The binder covered a surface of bacterial arsenate reductase made up of a strand, neighbouring loops and a largely hydrophobic helix face. All structures were computed, and every verdict on binding was a prediction from a modelled interface, not a measurement.

Target sequence: MTCGKTREFLAQKGITAKTIIDARKERFGAEAALKLTEEVSEVIAAKGKKVVRFNLAKDKPSRDDLLAVLMGPSGNLRAPTLRKGKKLLVGFEPTAYAEVLG

Starting nanobody, numbered sequentially along the chain: QVQLVESGGGLVQPGGSLRLSCAASGFTFSNYVMTWVRQAPGKGPEWIAVIDDGGRIARTDSTKGRFTISRDNAKNTLYLQMTSLKPEDTALYYCAKLDHVITDGYYGYRGPGTQVTVSS

Folding the sequences together gives this model.
């Protein structure tokens, strides 16, 4: 929430990516990644050419199930990860991105 | 340090064409998903198109067929070819490097943008 307001404020003043880069964490470990899932109702993760979807209330994935789709080989959250409303898109998959972004 | 610098904007008449460029430095450009975003006065940011390191593309339906994202990894440059421009395309256009987390209205590392103004 706070990050979205900061970026709109910075964009309104003409402040750009250089300034924003220094203010933001670029790495997410397992605990930070799991906290992101607490803010959404659905996780949509790219796995190769396939998409894995969790409805968190219905599917009730375990911590390990979530981490298996959230985390990359480095132990950090896979890039890119997009939060749009109550959906979290993990990794890039063109069809899922087009569906969520419109 | 990551730098993205957009160019190619300007004033153009309806129906015209522009090719936007985004020069990237400070990171291994070919490894990253890249995007174009626009923001019109008084409106929130709007994703235009996304291209991954292998050339797969996702794009907004609102500009489908008129705007084409592409990249040249040898030149560390991202492109947006715009055709059949309309007054509603008037906006600040900027590119962004998609890194880890992108929240509503936040697009990671981005440049200052290039203004596109479509007016008679």
């Amino acid at each position: 929430m706070t990050c979205g307001k900061t970026r709109e404020f910075l964009a309104q003043k003409g402040i750009t990516a250089k300034t924003i880069i220094d203010a933001r964490k670029e790495r997410f470990g397992a605990e930070a990644a799991l906290k992101l899932t607490e803010e959404v109702s659905e996780v949509i993760a790219a796995k190769g050419k396939k998409v894995v979807r969790f409805n968190l209330a219905k599917d009730k994935p375990s911590r390990d199930d979530l981490l298996a789709v959230l985390m990359g080989p480095s132990g950090n959250l896979r890039a890119p990860t997009l939060r749009k409303g109550k959906k979290l898109l993990v990794g890039f998959e063109p069809t899922a991105y087009a569906e969520v972004l419109g | 340090q990551v730098q993205l610098v957009e160019s190619g904007g300007g004033l153009v008449q309806p129906g015209g064409s522009l090719r936007l460029s985004c020069a990237a430095s400070g990171f291994t450009f070919s490894n990253y998903v890249m995007t174009w975003v626009r923001q019109a006065p008084g409106k929130g940011p709007e994703w235009i198109a996304v291209i991954d390191d292998g050339g797969r593309i996702a794009r907004t339906d609102s500009t489908k067929g008129r705007f084409t994202i592409s990249r040249d990894n040898a030149k560390n440059t991202l492109y947006l070819q715009m055709t059949s421009l309309k007054p509603e395309d008037t906006a600040l256009y900027y590119c962004a490097k998609l890194d880890h987390v992108i929240t509503d209205g936040y697009y990671g590392y981005r440049g200052p943008g290039t203004q596109v103004t479509v007016s008679s």

The binder's CDR3 loop paired with the strand at target Thr81 and Arg83, while CDR2 lay against target Phe92 and Pro94.

## Variant 1

Binder Arg56 to Tyr came with Tyr106 to Glu. Arg56 had hydrogen-bonded to the target's Phe92 backbone and rested on Pro94, while Tyr106 grazed target Ile20. In summary, the prediction was a large setback. No reliable pose emerged to explain it.

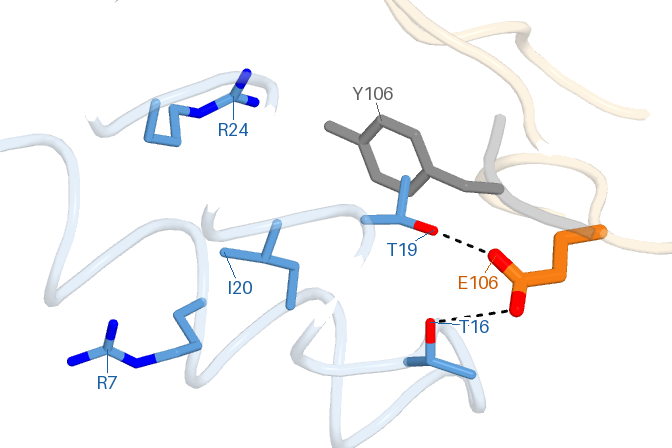
Tyr106 to Glu near target Ile20 and Arg24, with the old side chain gray, the new one orange and target residues blue. The close-ups each come from a single predicted structure, whose polar contacts are dashed; the discussion ignores those that don't recur across predictions.

## Variant 2

Arg56 to Glu and Ala58 to Val altered two residues touching target Phe92 and Pro94. The predicted consequence for complex formation was a loss. The binder's placement was uncertain, leaving the cause open.

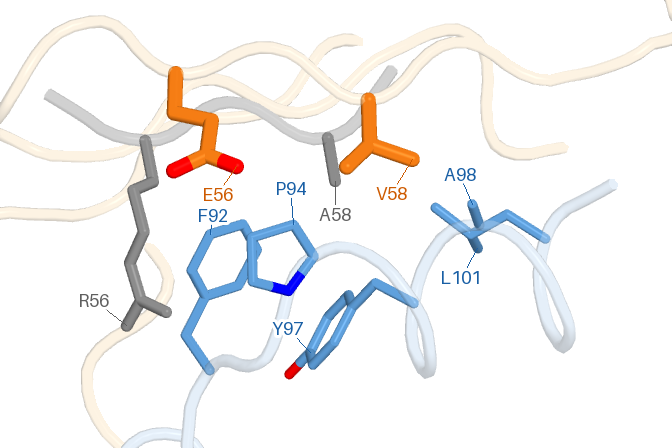
Arg56 to Glu and Ala58 to Val, with target Phe92, Pro94 and Tyr97.

## Variant 3

Arg56 to Asn shortened the side chain beside target Pro94, and Tyr109 to Gly removed a ring without lasting target contact. The pair appeared to impair predicted binding. No dependable pose resulted, and the starting design remained the running best.

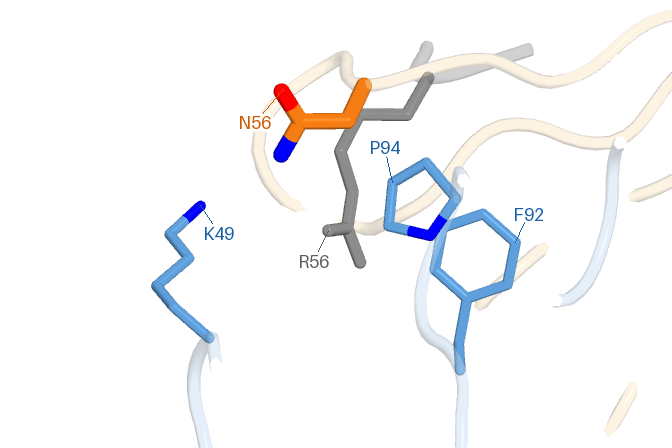
Arg56 to Asn, with target Lys49, Phe92 and Pro94.

## Variant 4

Ala58 to Trp enlarged a residue lying on target Phe92 and Pro94, while Gly105 to Asp changed one with no regular partner. In the model, this looked like a large improvement, and it became the running best.

In a shifted pose, Trp58 spanned target Phe92, Tyr97, Ala98 and Leu101 and hydrogen-bonded to the target's Gly102 backbone. Asp105 still lacked a partner. The broad indole probably helped by covering hydrophobic surface beyond alanine's reach, although neither replacement was tested alone.

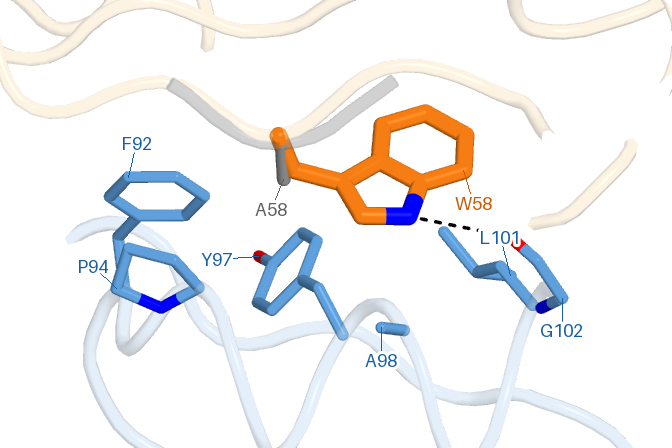
Ala58 to Trp, with target Phe92, Tyr97, Ala98, Leu101 and Gly102.

## Variant 5

Trp58 to Leu exchanged the ring on the target helix, and Tyr109 to Glu altered a residue brushing target Arg24. Introducing both gave much looser predicted binding. Leucine may have been too small, but there was no trustworthy pose to inspect.

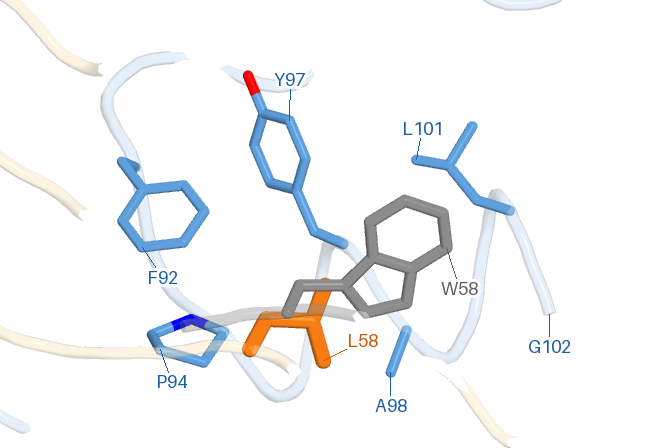
Trp58 to Leu, with target Phe92, Tyr97 and Leu101.

## Variant 6

The replacements were Asp99 to Asn and Thr103 to Gln. Asp99 had lightly touched target Ala23, Arg24 and Ala79 through Thr81, and Thr103 had skimmed target Leu82 and Arg83. Given these changes, the model expected diminished binding.

Gln103 settled against target Arg83, but the pose moved and binder Asp104 lost its salt bridge to target Lys84, perhaps outweighing the added packing.

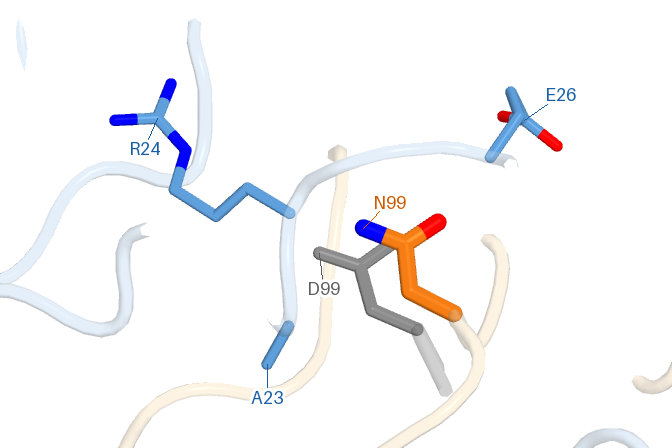
Asp99 to Asn, with target Ala23, Arg24 and Glu26.

## Variant 7

Trp58 to Val shrank the residue covering the target helix, and Tyr106 to Phe altered one now resting on target Leu10. The computed result was a setback.

Val58 reached neither target Leu101 nor Gly102, and Phe106 had no stable contact. Either loss could have contributed.

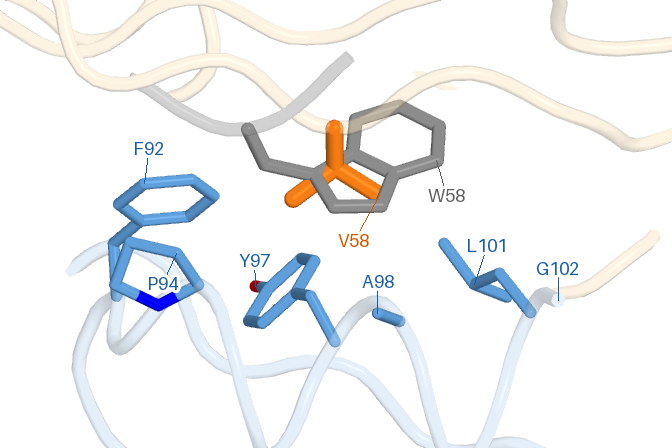
Trp58 to Val, with target Phe92, Pro94 and Leu101.

## Variant 8

Asp99 to Tyr enlarged a residue grazing target Ala23 and Thr81, among others, and Tyr106 to Val removed the ring on target Leu10. For complex formation, this meant a predicted loss.

Tyr99 formed a backbone hydrogen bond with target Thr81, while binder His100 lost its backbone pairing there and Val106 left target Leu10. A slip in strand pairing may have been costly.

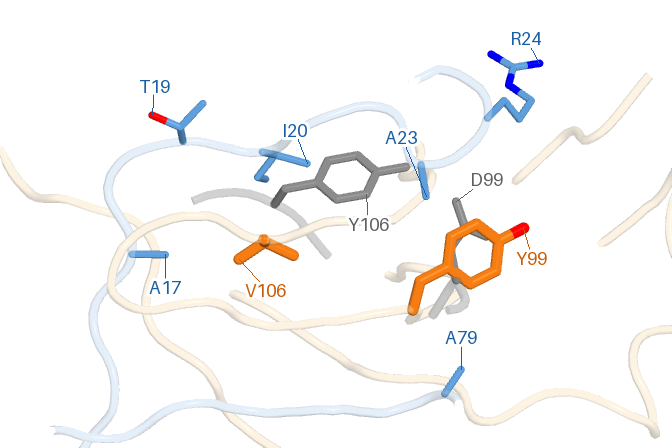
Asp99 to Tyr and Tyr106 to Val near target Ile20, Ala23 and Ala79, with the old binder laid onto the new pose.

## Variant 9

Asp52 to Gln and Arg56 to Gln neutralized two residues contacting target Phe92, with Arg56 also on target Pro94. Together they appeared to impair modelled binding severely.

Gln52 stayed against target Phe92, but Gln56 only brushed the surface and lacked the backbone hydrogen bond. Arginine's reach may have mattered, as may either charge.

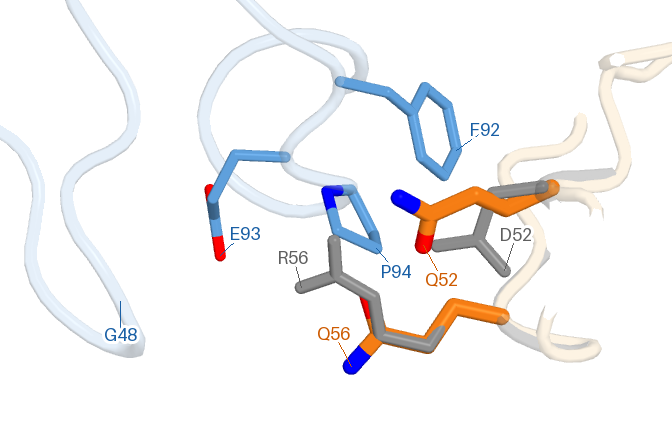
Asp52 to Gln and Arg56 to Gln, with target Phe92, Glu93 and Pro94.

## Variant 10

Trp58 to Leu and Tyr106 to Arg replaced the rings on the target's helix face and Leu10, respectively. The prediction looked like a long step backward. As with the earlier Leu58 variant, no pose could be assigned with confidence, casting suspicion on the shared replacement.

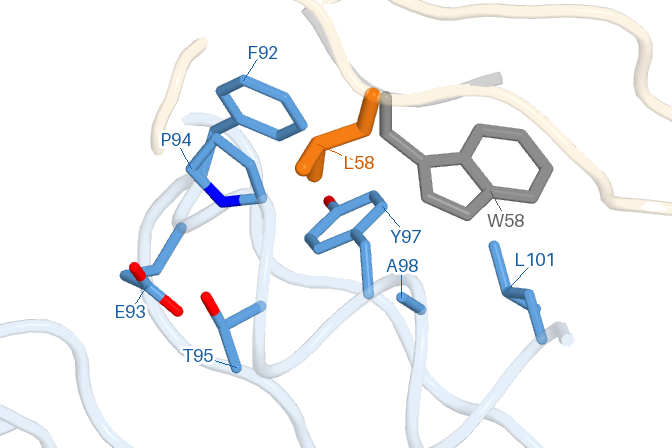
Trp58 to Leu near target Phe92 and Tyr97, with the variant laid onto the earlier design's pose.

## Variant 11

Ile102 to Phe accompanied Thr103 to Asp. Ile102 had paired with the target's Thr81 and Arg83 backbone and leaned on Leu82, while Thr103 skimmed that strand. With both introduced, predicted binding tightened, giving a new running best.

Phe102 kept the pairing and met target Pro80, and Asp103 lay against target Arg83. Aromatic rings pack well on proline and an acid complements arginine, so either could have helped.

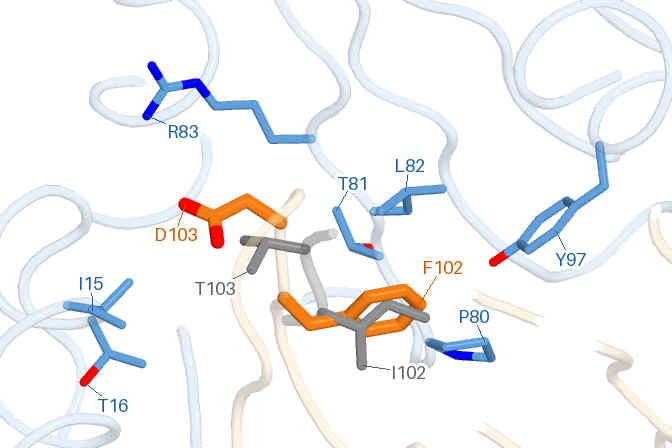
Ile102 to Phe and Thr103 to Asp, with target Pro80 through Arg83.

## Variant 12

Trp58 to Val and Asp103 to Tyr changed the residues on the target's helix face and Arg83. Here the model expected greatly diminished binding.

Tyr103 still touched target Arg83 but offered no charge, and Val58 again fell short of target Leu101 and Gly102. Both plausibly counted.

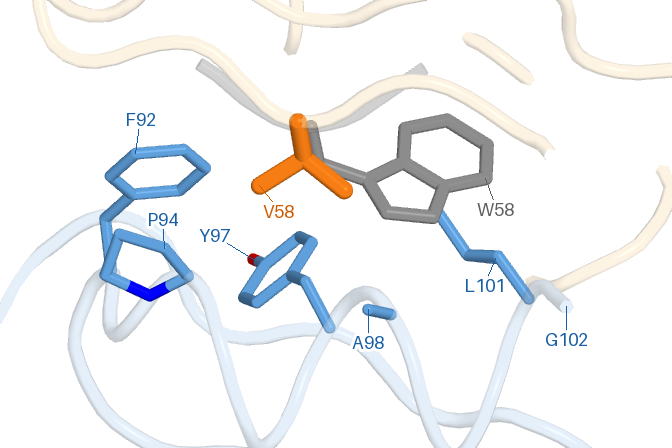
Trp58 to Val, with target Tyr97, Leu101 and Gly102.

## Variant 13

Val33 to Thr altered a CDR1 residue on target Pro80, and Asp99 to Tyr altered one just reaching target Ala79. The predicted result was an improvement, and both were carried forward.

Thr33 retained its contact, and Tyr99 rested on target Ala23. Binder Lys97 gained a salt bridge to target Glu26, and binder His100 engaged target Leu77. Since Tyr99 had also appeared in the less favorable variant 8, its value probably depended on the surrounding residues.

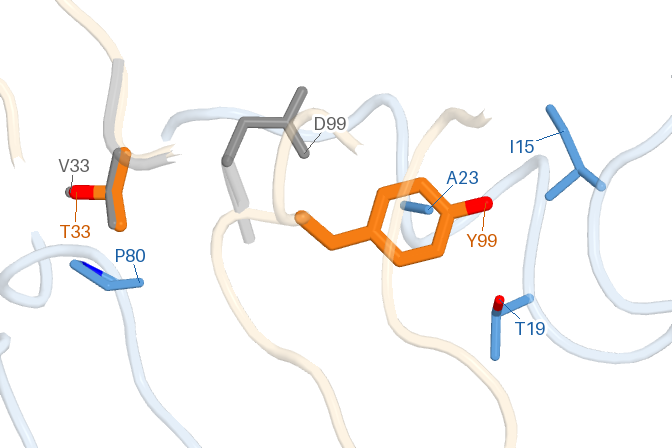
Val33 to Thr and Asp99 to Tyr near target Ala23 and Pro80, with the old binder laid onto the new pose.

## Variant 14

Trp58 to Ala and Asp103 to Thr restored the original residues facing the target's helix and Arg83. The computed consequence was a large loss in binding.

Thr103 maintained contact, but Ala58 missed target Ala98, Leu101 and Gly102, and the salt bridge to target Glu26 vanished as the pose shifted. This again suggested that the helix face needed a large side chain.

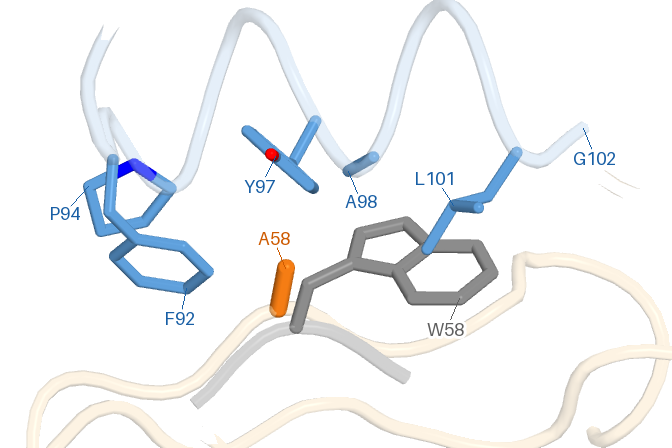
Trp58 to Ala, with target Phe92, Ala98 and Leu101.

## Variant 15

Tyr99 to Phe removed a hydroxyl from the residue on target Ala23, and Asp104 to Gly removed the acid paired with target Lys84. These appeared to weaken predicted binding sharply.

Gly104 made no lasting contact, and Phe99 paired with the target's Thr81 backbone, recalling variant 8. The missing charge, glycine's flexibility or the missing hydroxyl may have let the loop slip.

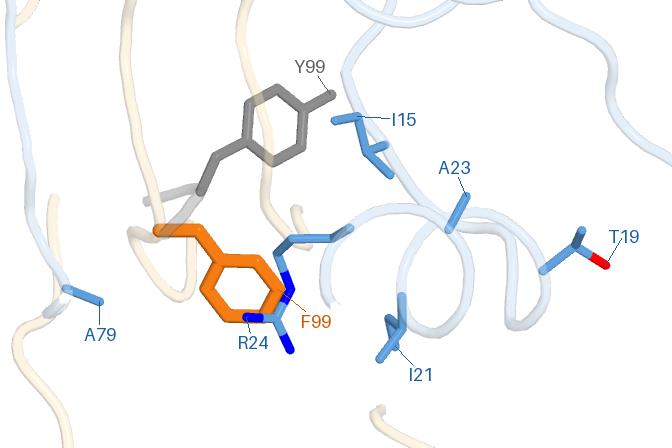
Tyr99 to Phe, with target Ala23, Arg24 and Ala79.

## Variant 16

Arg56 to Phe came with His100 to Asn. Arg56 had rested on target Pro94. His100 had touched target Phe28, Leu77 and Ala79 and hydrogen-bonded to the target backbone at Glu26, Leu77 and Thr81. In the model, this looked like a major step backward. Without a credible pose, neither replacement could be singled out.

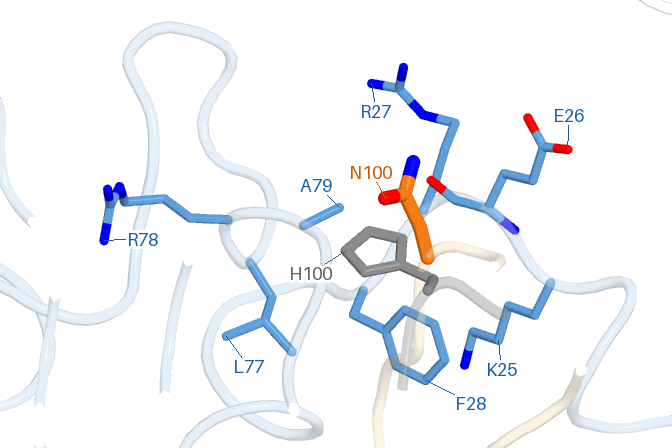
His100 to Asn near target Glu26, Phe28 and Leu77, with the variant laid onto the earlier design's pose.

## What the predictions favored

Variant 13 was the best overall, with far better predicted binding than the start. It carried Val33 to Thr, Ala58 to Trp, Asp99 to Tyr, Ile102 to Phe, Thr103 to Asp and Gly105 to Asp.

Final sequence: QVQLVESGGGLVQPGGSLRLSCAASGFTFSNYTMTWVRQAPGKGPEWIAVIDDGGRIWRTDSTKGRFTISRDNAKNTLYLQMTSLKPEDTALYYCAKLYHVFDDDYYGYRGPGTQVTVSS

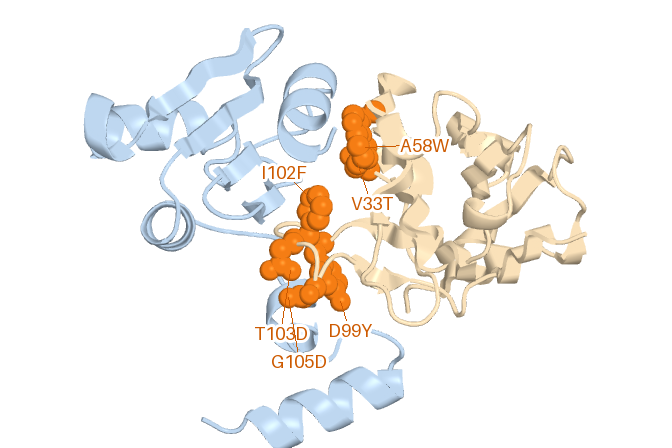
The final complex, with the target pale blue, the binder pale orange and side chains differing from the start as orange spheres.

Because replacements came in pairs, preferences at single positions remained inferences. On the target's hydrophobic patch of Phe92, Tyr97, Ala98 and Leu101, the predictions favored a large aromatic able to donate a hydrogen bond, binder Trp58, alongside the long Arg56.

Along the target strand, they favored backbone pairing through binder His100 and Phe102, with the latter's ring on target Pro80 and the hydrophobic Val101 on target Phe28 and Leu36. Binder Tyr99 covered target Ala23. Complementary charges bordered this core: binder Lys97, Asp103 and Asp104 faced target Glu26, Arg83 and Lys84, respectively.

The changes to avoid, by these predictions, were shrinking binder Trp58, replacing Arg56 or Tyr106, breaking the salt bridge to target Lys84, and shifting the pairing of CDR3 along the strand.